Client: The target is a bacterial addiction module antidote protein of the HigA family: MRKTAKRRPPVHPGEILREEFMKGRDLSAYALSKGLGVPAPRVNDLINEKRGLSPDTARRLAAYFGNSVEFWMGLQADYEIELERDKCSDEELHAIVNAPSG

The starting nanobody is: QVQLQESGGGLVQPGGSLRLSCAASGFTISNYHMYWVRQAPEKGLEWVSTIFKTRSYKYYKDSVKGRFTVSRDNAKNTLYLQMNSLKPEDAAQYYCATGMGPFLSFKYRGQGTQVTVSS

Computed backbone of the complex, before any changes:
Amino acid sequence: MRKTAKRRPPVHPGEILREEFMKGRDLSAYALSKGLGVPAPRVNDLINEKRGLSPDTARRLAAYFGNSVEFWMGLQADYEIELERDKCSDEELHAIVNAPSG
Amino acid sequence: QVQLQESGGGLVQPGGSLRLSCAASGFTISNYHMYWVRQAPEKGLEWVSTIFKTRSYKYYKDSVKGRFTVSRDNAKNTLYLQMNSLKPEDAAQYYCATGMGPFLSFKYRGQGTQVTVSS
């Protein structure tokens, strides 16, 4: 089955960080960068959705917000999976034969 | 007064299903990102699922993906967690919550509902 060209854009982890964690706390990118101990461009690129969420940043976010690394890394994984679904057609996937029985 | 009240817990066999409800009063749940968290005996509080305010994006802990579905009914001001293919590891007191702070603290959290998965 063929994917349509009109899928909603995938949810980027930067959108969640910006809208769900920073906005309600009046937390600026600068303040967050200081709290995480990282350069401000790293936070700015993430919240502007120009950069993916790295394991290092995920560990720092988890420590700062008091949640888990798994929470943050899962957002990045979901984003990447959705991006991949837009690239590979169902026809290409159906052409892939299953692995031999092991 | 702001209040969250969970219901729908119970005893179920492994592989069974339960649907939890969280009735909210004193605030409108669509204005908040809502969480399901759980606590098993001798364990800390564990995040299970979130329905974010942003695009109502539904997000799950890996171990429950494909088995649990979070949803909300804005007209009834109620949050739901449909739990399928339940495992003994899912047995816990389940809470709905909002206003997350550090270490899974929450400004508002209900009293919880117990889910028991029999051996």

Where do they meet?

Consultant: Mainly on the target's helical stretches E15 to R25 and E70 to D78, and its loop R8 to V11. The binder's CDR2, including F52, T54, R55, Y57 and Y59, supplies most contacts. Numbering is sequential along each chain, not by an antibody scheme. All structures and binding outcomes here are computed predictions, not measurements.

Client: I'm thinking about F52→Y for the binder. Worth it?

Consultant: Probably not; binding is predicted to fall sharply. F52 rests against the target's I16, E20 and F71, and the mutant has no reliable pose. Tyrosine adds only a hydroxyl, so this largely greasy spot may lack room or a partner for it.

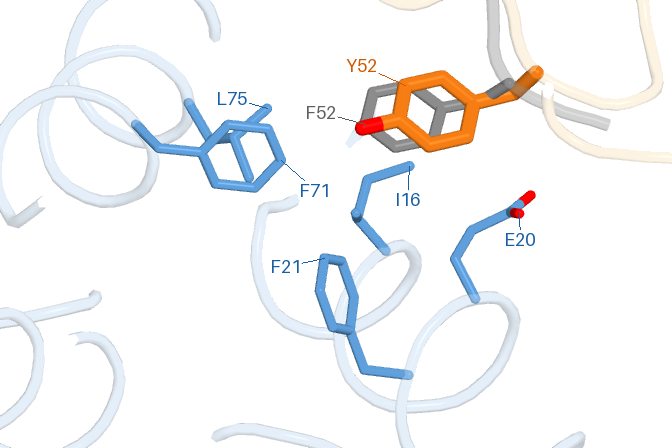
F52→Y overlaid on the earlier pose, with the old side chain gray, the new one orange and target residues, including I16, E20 and F71, blue. These views use one predicted model apiece and draw its polar contacts as dashes; the discussion ignores those that don't recur across predictions.

Client: Is binding impaired by K53→F with R55→Q?

Consultant: Yes, severely, in the prediction. The binder's K53 hydrogen-bonds through its backbone to target E20. R55 forms a salt bridge with target E15 and hydrogen-bonds to the backbone of P9 and P10. The mutant cannot be placed with confidence. Glutamine would forfeit the salt bridge, but either replacement could be responsible.

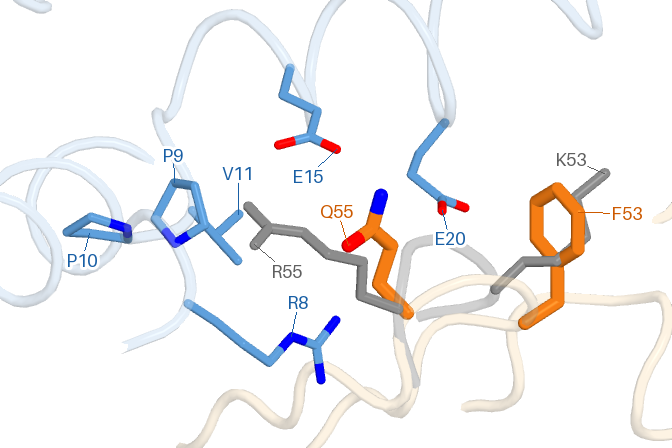
K53→F and R55→Q overlaid near target P9, P10, E15 and E20.

Client: Gain, loss or no change from R55→K?

Consultant: A large predicted loss, leaving no dependable pose. Lysine keeps the charge that attracts target E15, so charge alone seems insufficient. Arginine's flat guanidinium offers hydrogen bonds in several directions, which probably lets it engage E15 and the loop backbone together.

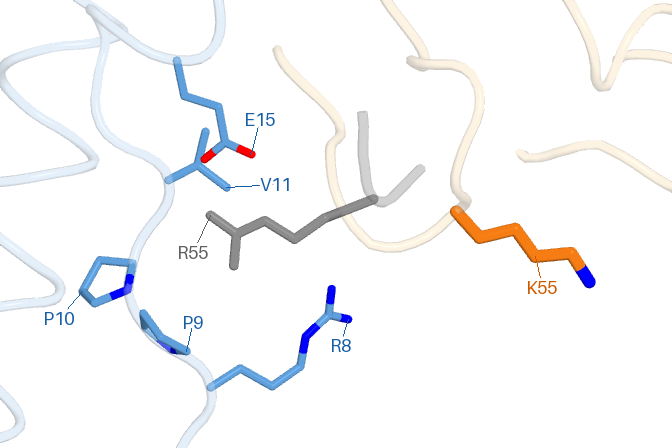
R55→K overlaid near target P9, P10 and E15.

Client: Would H33→R with Y57→I be worthwhile?

Consultant: Probably not; predicted binding drops steeply. H33 in CDR1 hydrogen-bonds to target E20, while Y57 lies against target V11, I16 and L75 and hydrogen-bonds to D78. The new contacts are uncertain. Isoleucine cannot make that bond to D78, and arginine may crowd its neighbours, but their effects cannot be separated.

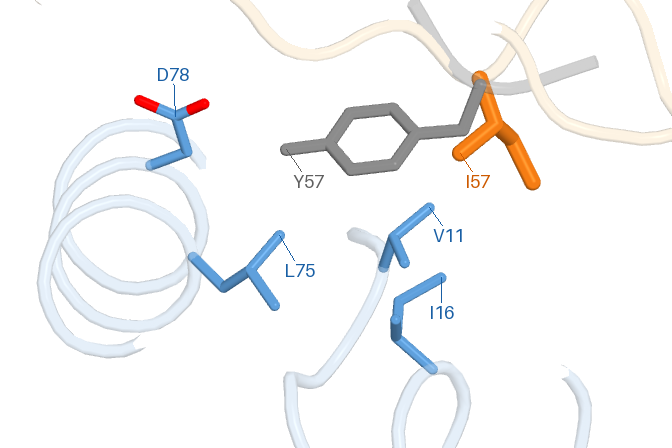
Y57→I overlaid near target V11, I16, L75 and D78.

Client: Does R55→K with L104→H impair binding?

Consultant: Yes, it is predicted to be far weaker. L104 in CDR3 only grazes target G66, and no trustworthy pose emerges for the pair. R55→K alone already does comparable harm, so the histidine evidently offers no rescue.

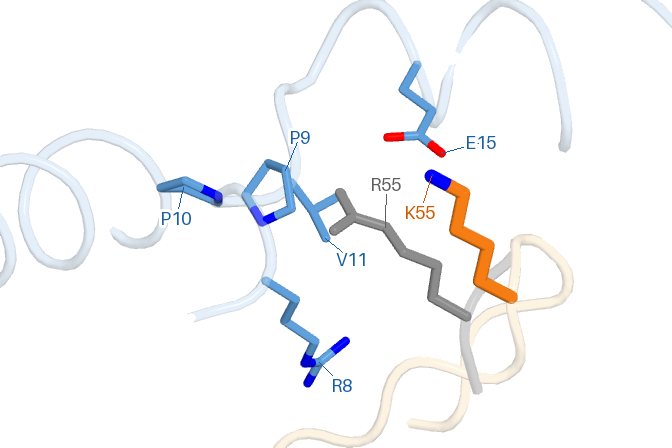
R55→K beside target P9, P10, V11 and E15.

Client: Is Y59→F a gain, a loss or neither?

Consultant: A large computed loss. The binder's Y59 sits against target F71, G74 and L75 and hydrogen-bonds to the backbone of F71 and L75. Phenylalanine keeps the ring, yet the mutant finds no convincing placement, suggesting that the hydroxyl anchors the ring on this helix.

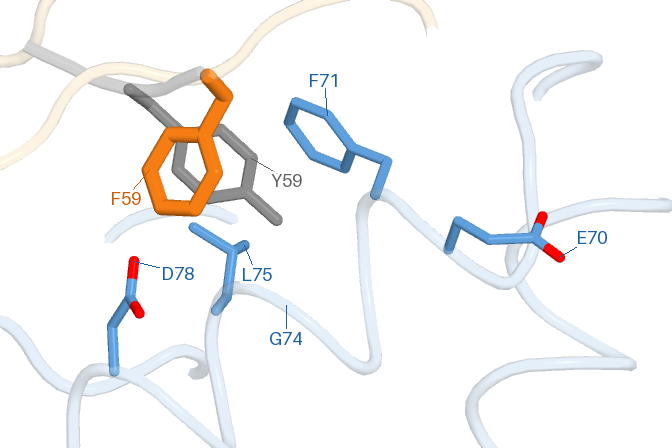
Y59→F beside target F71, G74 and L75.

Client: Is T50→V worth making?

Consultant: Probably, yes. A large gain in binding is predicted, and this mutant becomes the incumbent, the design to build on. Both threonine and valine at this CDR2 position merely brush target F71, so direct contact doesn't explain it. Elsewhere, the binder's K53 now leans on target E20, and its K61 gains a salt bridge with E70. Trading a hydroxyl for a methyl may suit the nonpolar surroundings and settle CDR2.

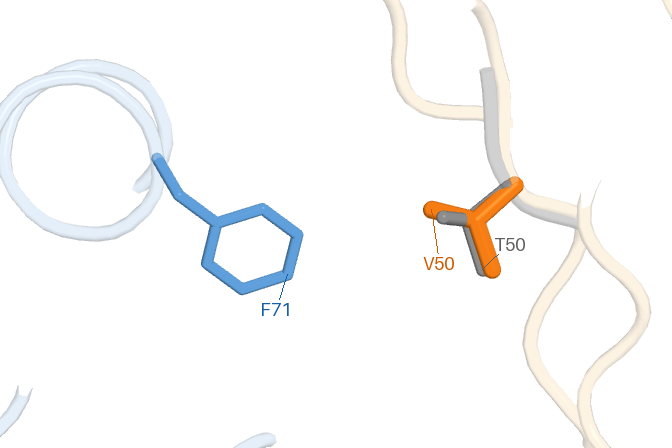
T50→V beside target F71.

Client: Is the incumbent's binding impaired by Y35→H with Y59→N?

Consultant: Yes, heavily, by prediction. The binder's Y35 has only slight contact with target F21 and F71, whereas Y59 both packs and hydrogen-bonds. The mutant's placement is unresolved. Asparagine is probably too short to stand in for Y59, though the histidine may contribute.

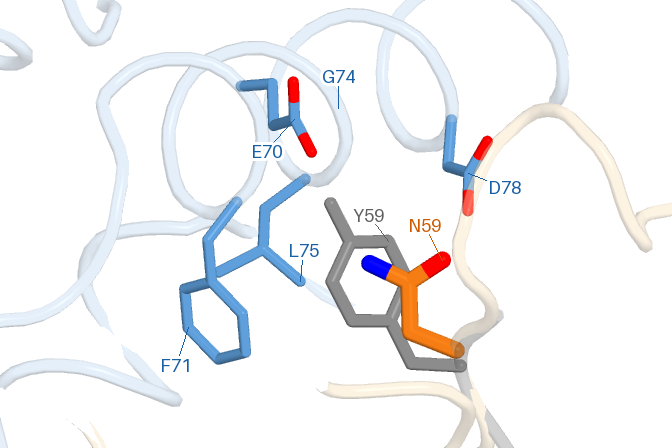
Y59→N overlaid near target F71, G74 and L75.

Client: Gain, loss or no change from Y57→L?

Consultant: A large modelled loss. In the incumbent, Y57 covers target V11 and I16 and hydrogen-bonds to D78; with leucine there is no reliable pose. As with the earlier isoleucine, a greasy side chain seems inadequate without tyrosine's reach and polar tip.

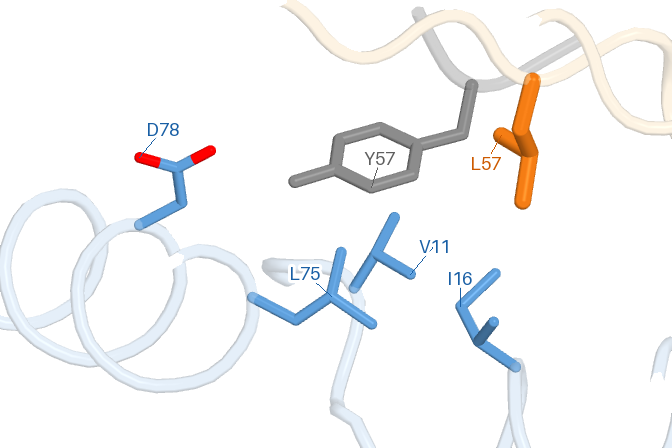
Y57→L beside target V11, I16 and D78.

Client: I'm considering F103→G. Worth it?

Consultant: Not for binding; little change is expected, and the incumbent stays. The backbone hydrogen bond from F103 in CDR3 to target G66 fades to a light touch, and the binder's K61 loses its salt bridge with E70. Neither contact appears essential.

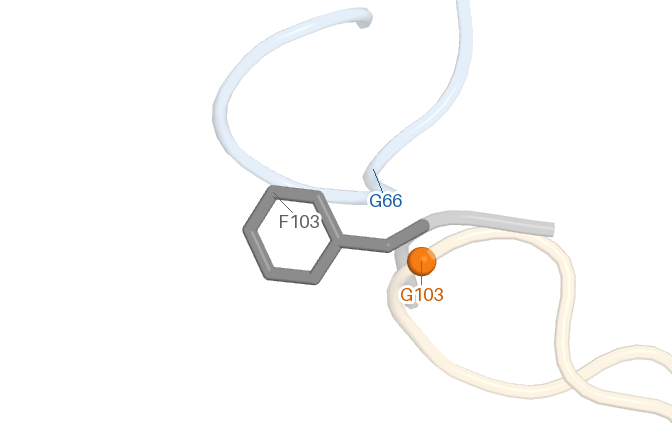
F103→G beside target G66.

Client: Does binding suffer with R55→Y and P102→N?

Consultant: Yes, a steep fall is predicted. P102 in CDR3 hardly meets target F65 and G66, while R55 ties E15 to the target's loop. The mutant yields no credible pose. Losing arginine fits the other results at position 55, but removing proline could also loosen CDR3.

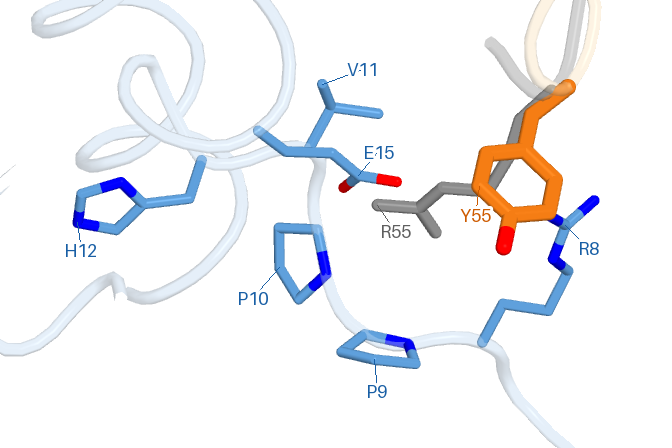
R55→Y overlaid near target P9, P10 and E15.

Client: Which way does F52→W move binding?

Consultant: Far down, in the prediction. Phenylalanine's fit against target I16, E20 and F71 gives way to an uncertain placement. Since tyrosine also fares poorly, the space probably cannot take a larger aromatic.

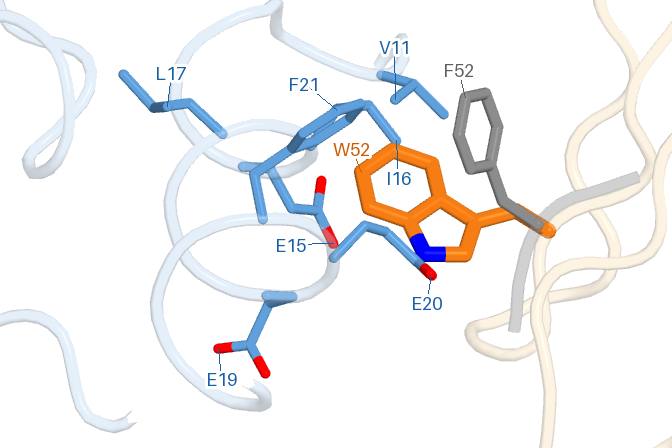
F52→W overlaid near target I16, E20 and F21.

Client: Are H33→A and T54→V worth making together?

Consultant: Probably, yes. A gain in binding is predicted, and both join V50 in the new incumbent. The binder's H33 and T54 each give up a side-chain hydrogen bond to target E20, and A33 scarcely reaches it. V54 keeps the backbone bond to E20 and the packing on E15, I16 and E20, and adds E19. The binder's Y59 also gains packing on D78. Nonpolar contact with the glutamates' carbon stems may outweigh the lost bonds, but neither replacement can take sole credit.

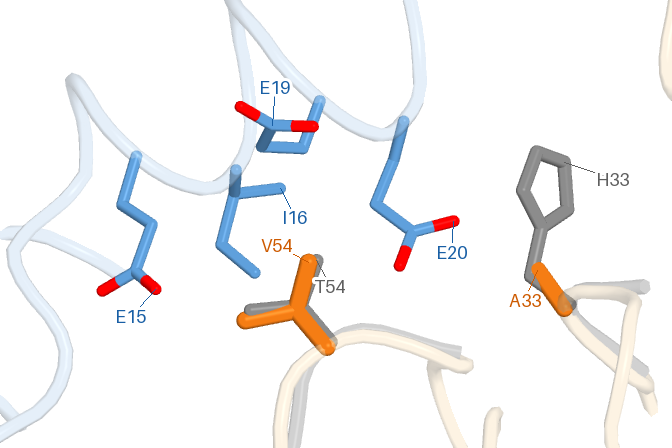
H33→A and T54→V beside target E15, I16, E19 and E20.

Client: Is binding impaired by V54→I?

Consultant: No, it is predicted to be preserved, and the incumbent keeps valine. Isoleucine retains the backbone bond to target E20 and contact with E15, E19 and E20, but no longer packs against I16. The extra carbon seems tolerated without benefit.

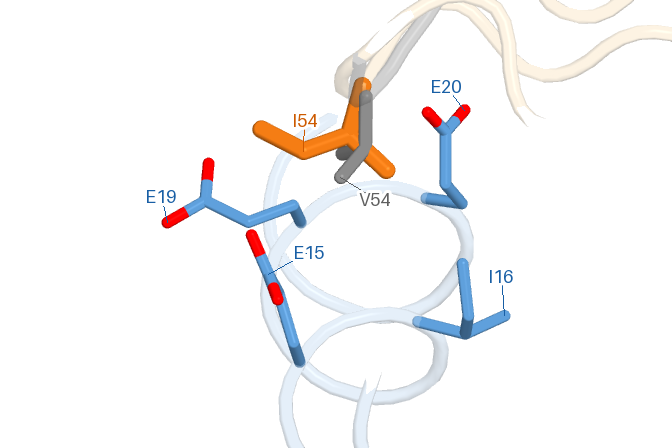
V54→I beside target E15, I16, E19 and E20.

Client: Gain, loss or no change from F52→E?

Consultant: A large predicted loss, with no dependable pose. Glutamate removes the ring that meets target I16 and F71 and would bring a negative charge near E20. All the replacements tried here point to a need for phenylalanine's size and nonpolar character.

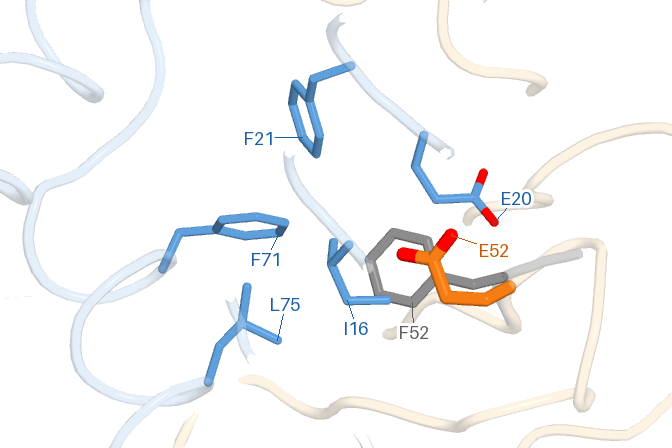
F52→E overlaid near target I16, E20 and F71.

Client: Is F103→G worth it on this incumbent?

Consultant: Not for binding; essentially no change is expected, so F103 stays. This time glycine keeps the backbone bond to target G66, and the binder's M100 gains contact with N67. Again the ring looks dispensable.

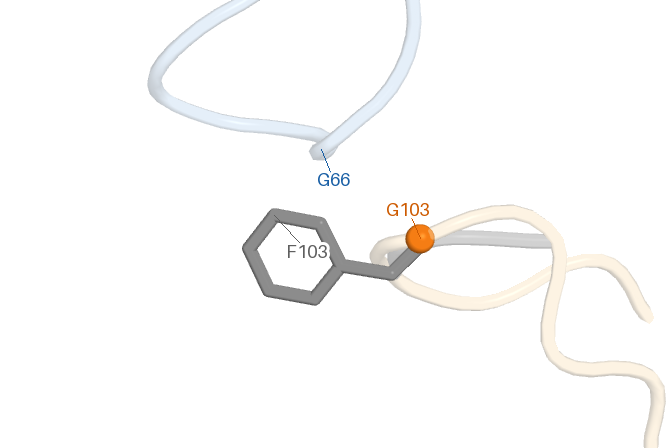
F103→G beside target G66.

Client: Which design ranks best overall?

Consultant: The one carrying H33→A, T50→V and T54→V, with a confidently modelled interface and far better predicted binding than the start: QVQLQESGGGLVQPGGSLRLSCAASGFTISNYAMYWVRQAPEKGLEWVSVIFKVRSYKYYKDSVKGRFTVSRDNAKNTLYLQMNSLKPEDAAQYYCATGMGPFLSFKYRGQGTQVTVSS

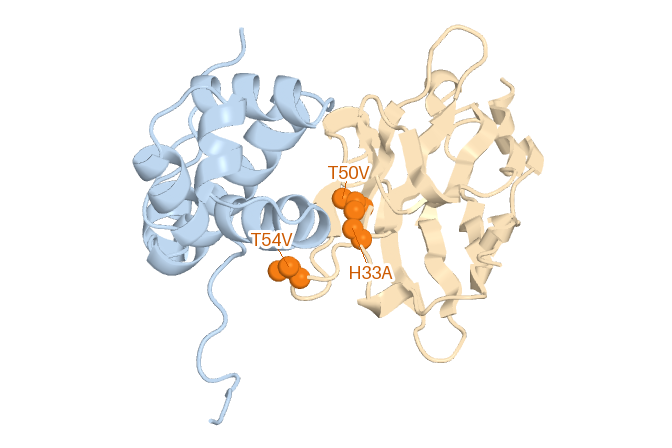
The whole final complex, with the target pale blue, the binder pale orange and side chains that differ from the start as orange spheres.

Client: What does this target want from a binder?

Consultant: The predictions favor an interface carried by CDR2. That means phenylalanine at 52 against target I16 and F71, and arginine at 55 linking E15 to the backbone of P9 and P10. It also means tyrosines at 57 and 59, whose rings pack while their hydroxyls reach target D78 and the helix backbone, respectively.

Around that core, they favor valine at binder position 50, and valine or isoleucine at 54 alongside alanine at 33. Position 103 does about as well without a side chain. They argue against enlarging or charging position 52, replacing R55 even with lysine, and trading Y57 or Y59 for a purely nonpolar residue.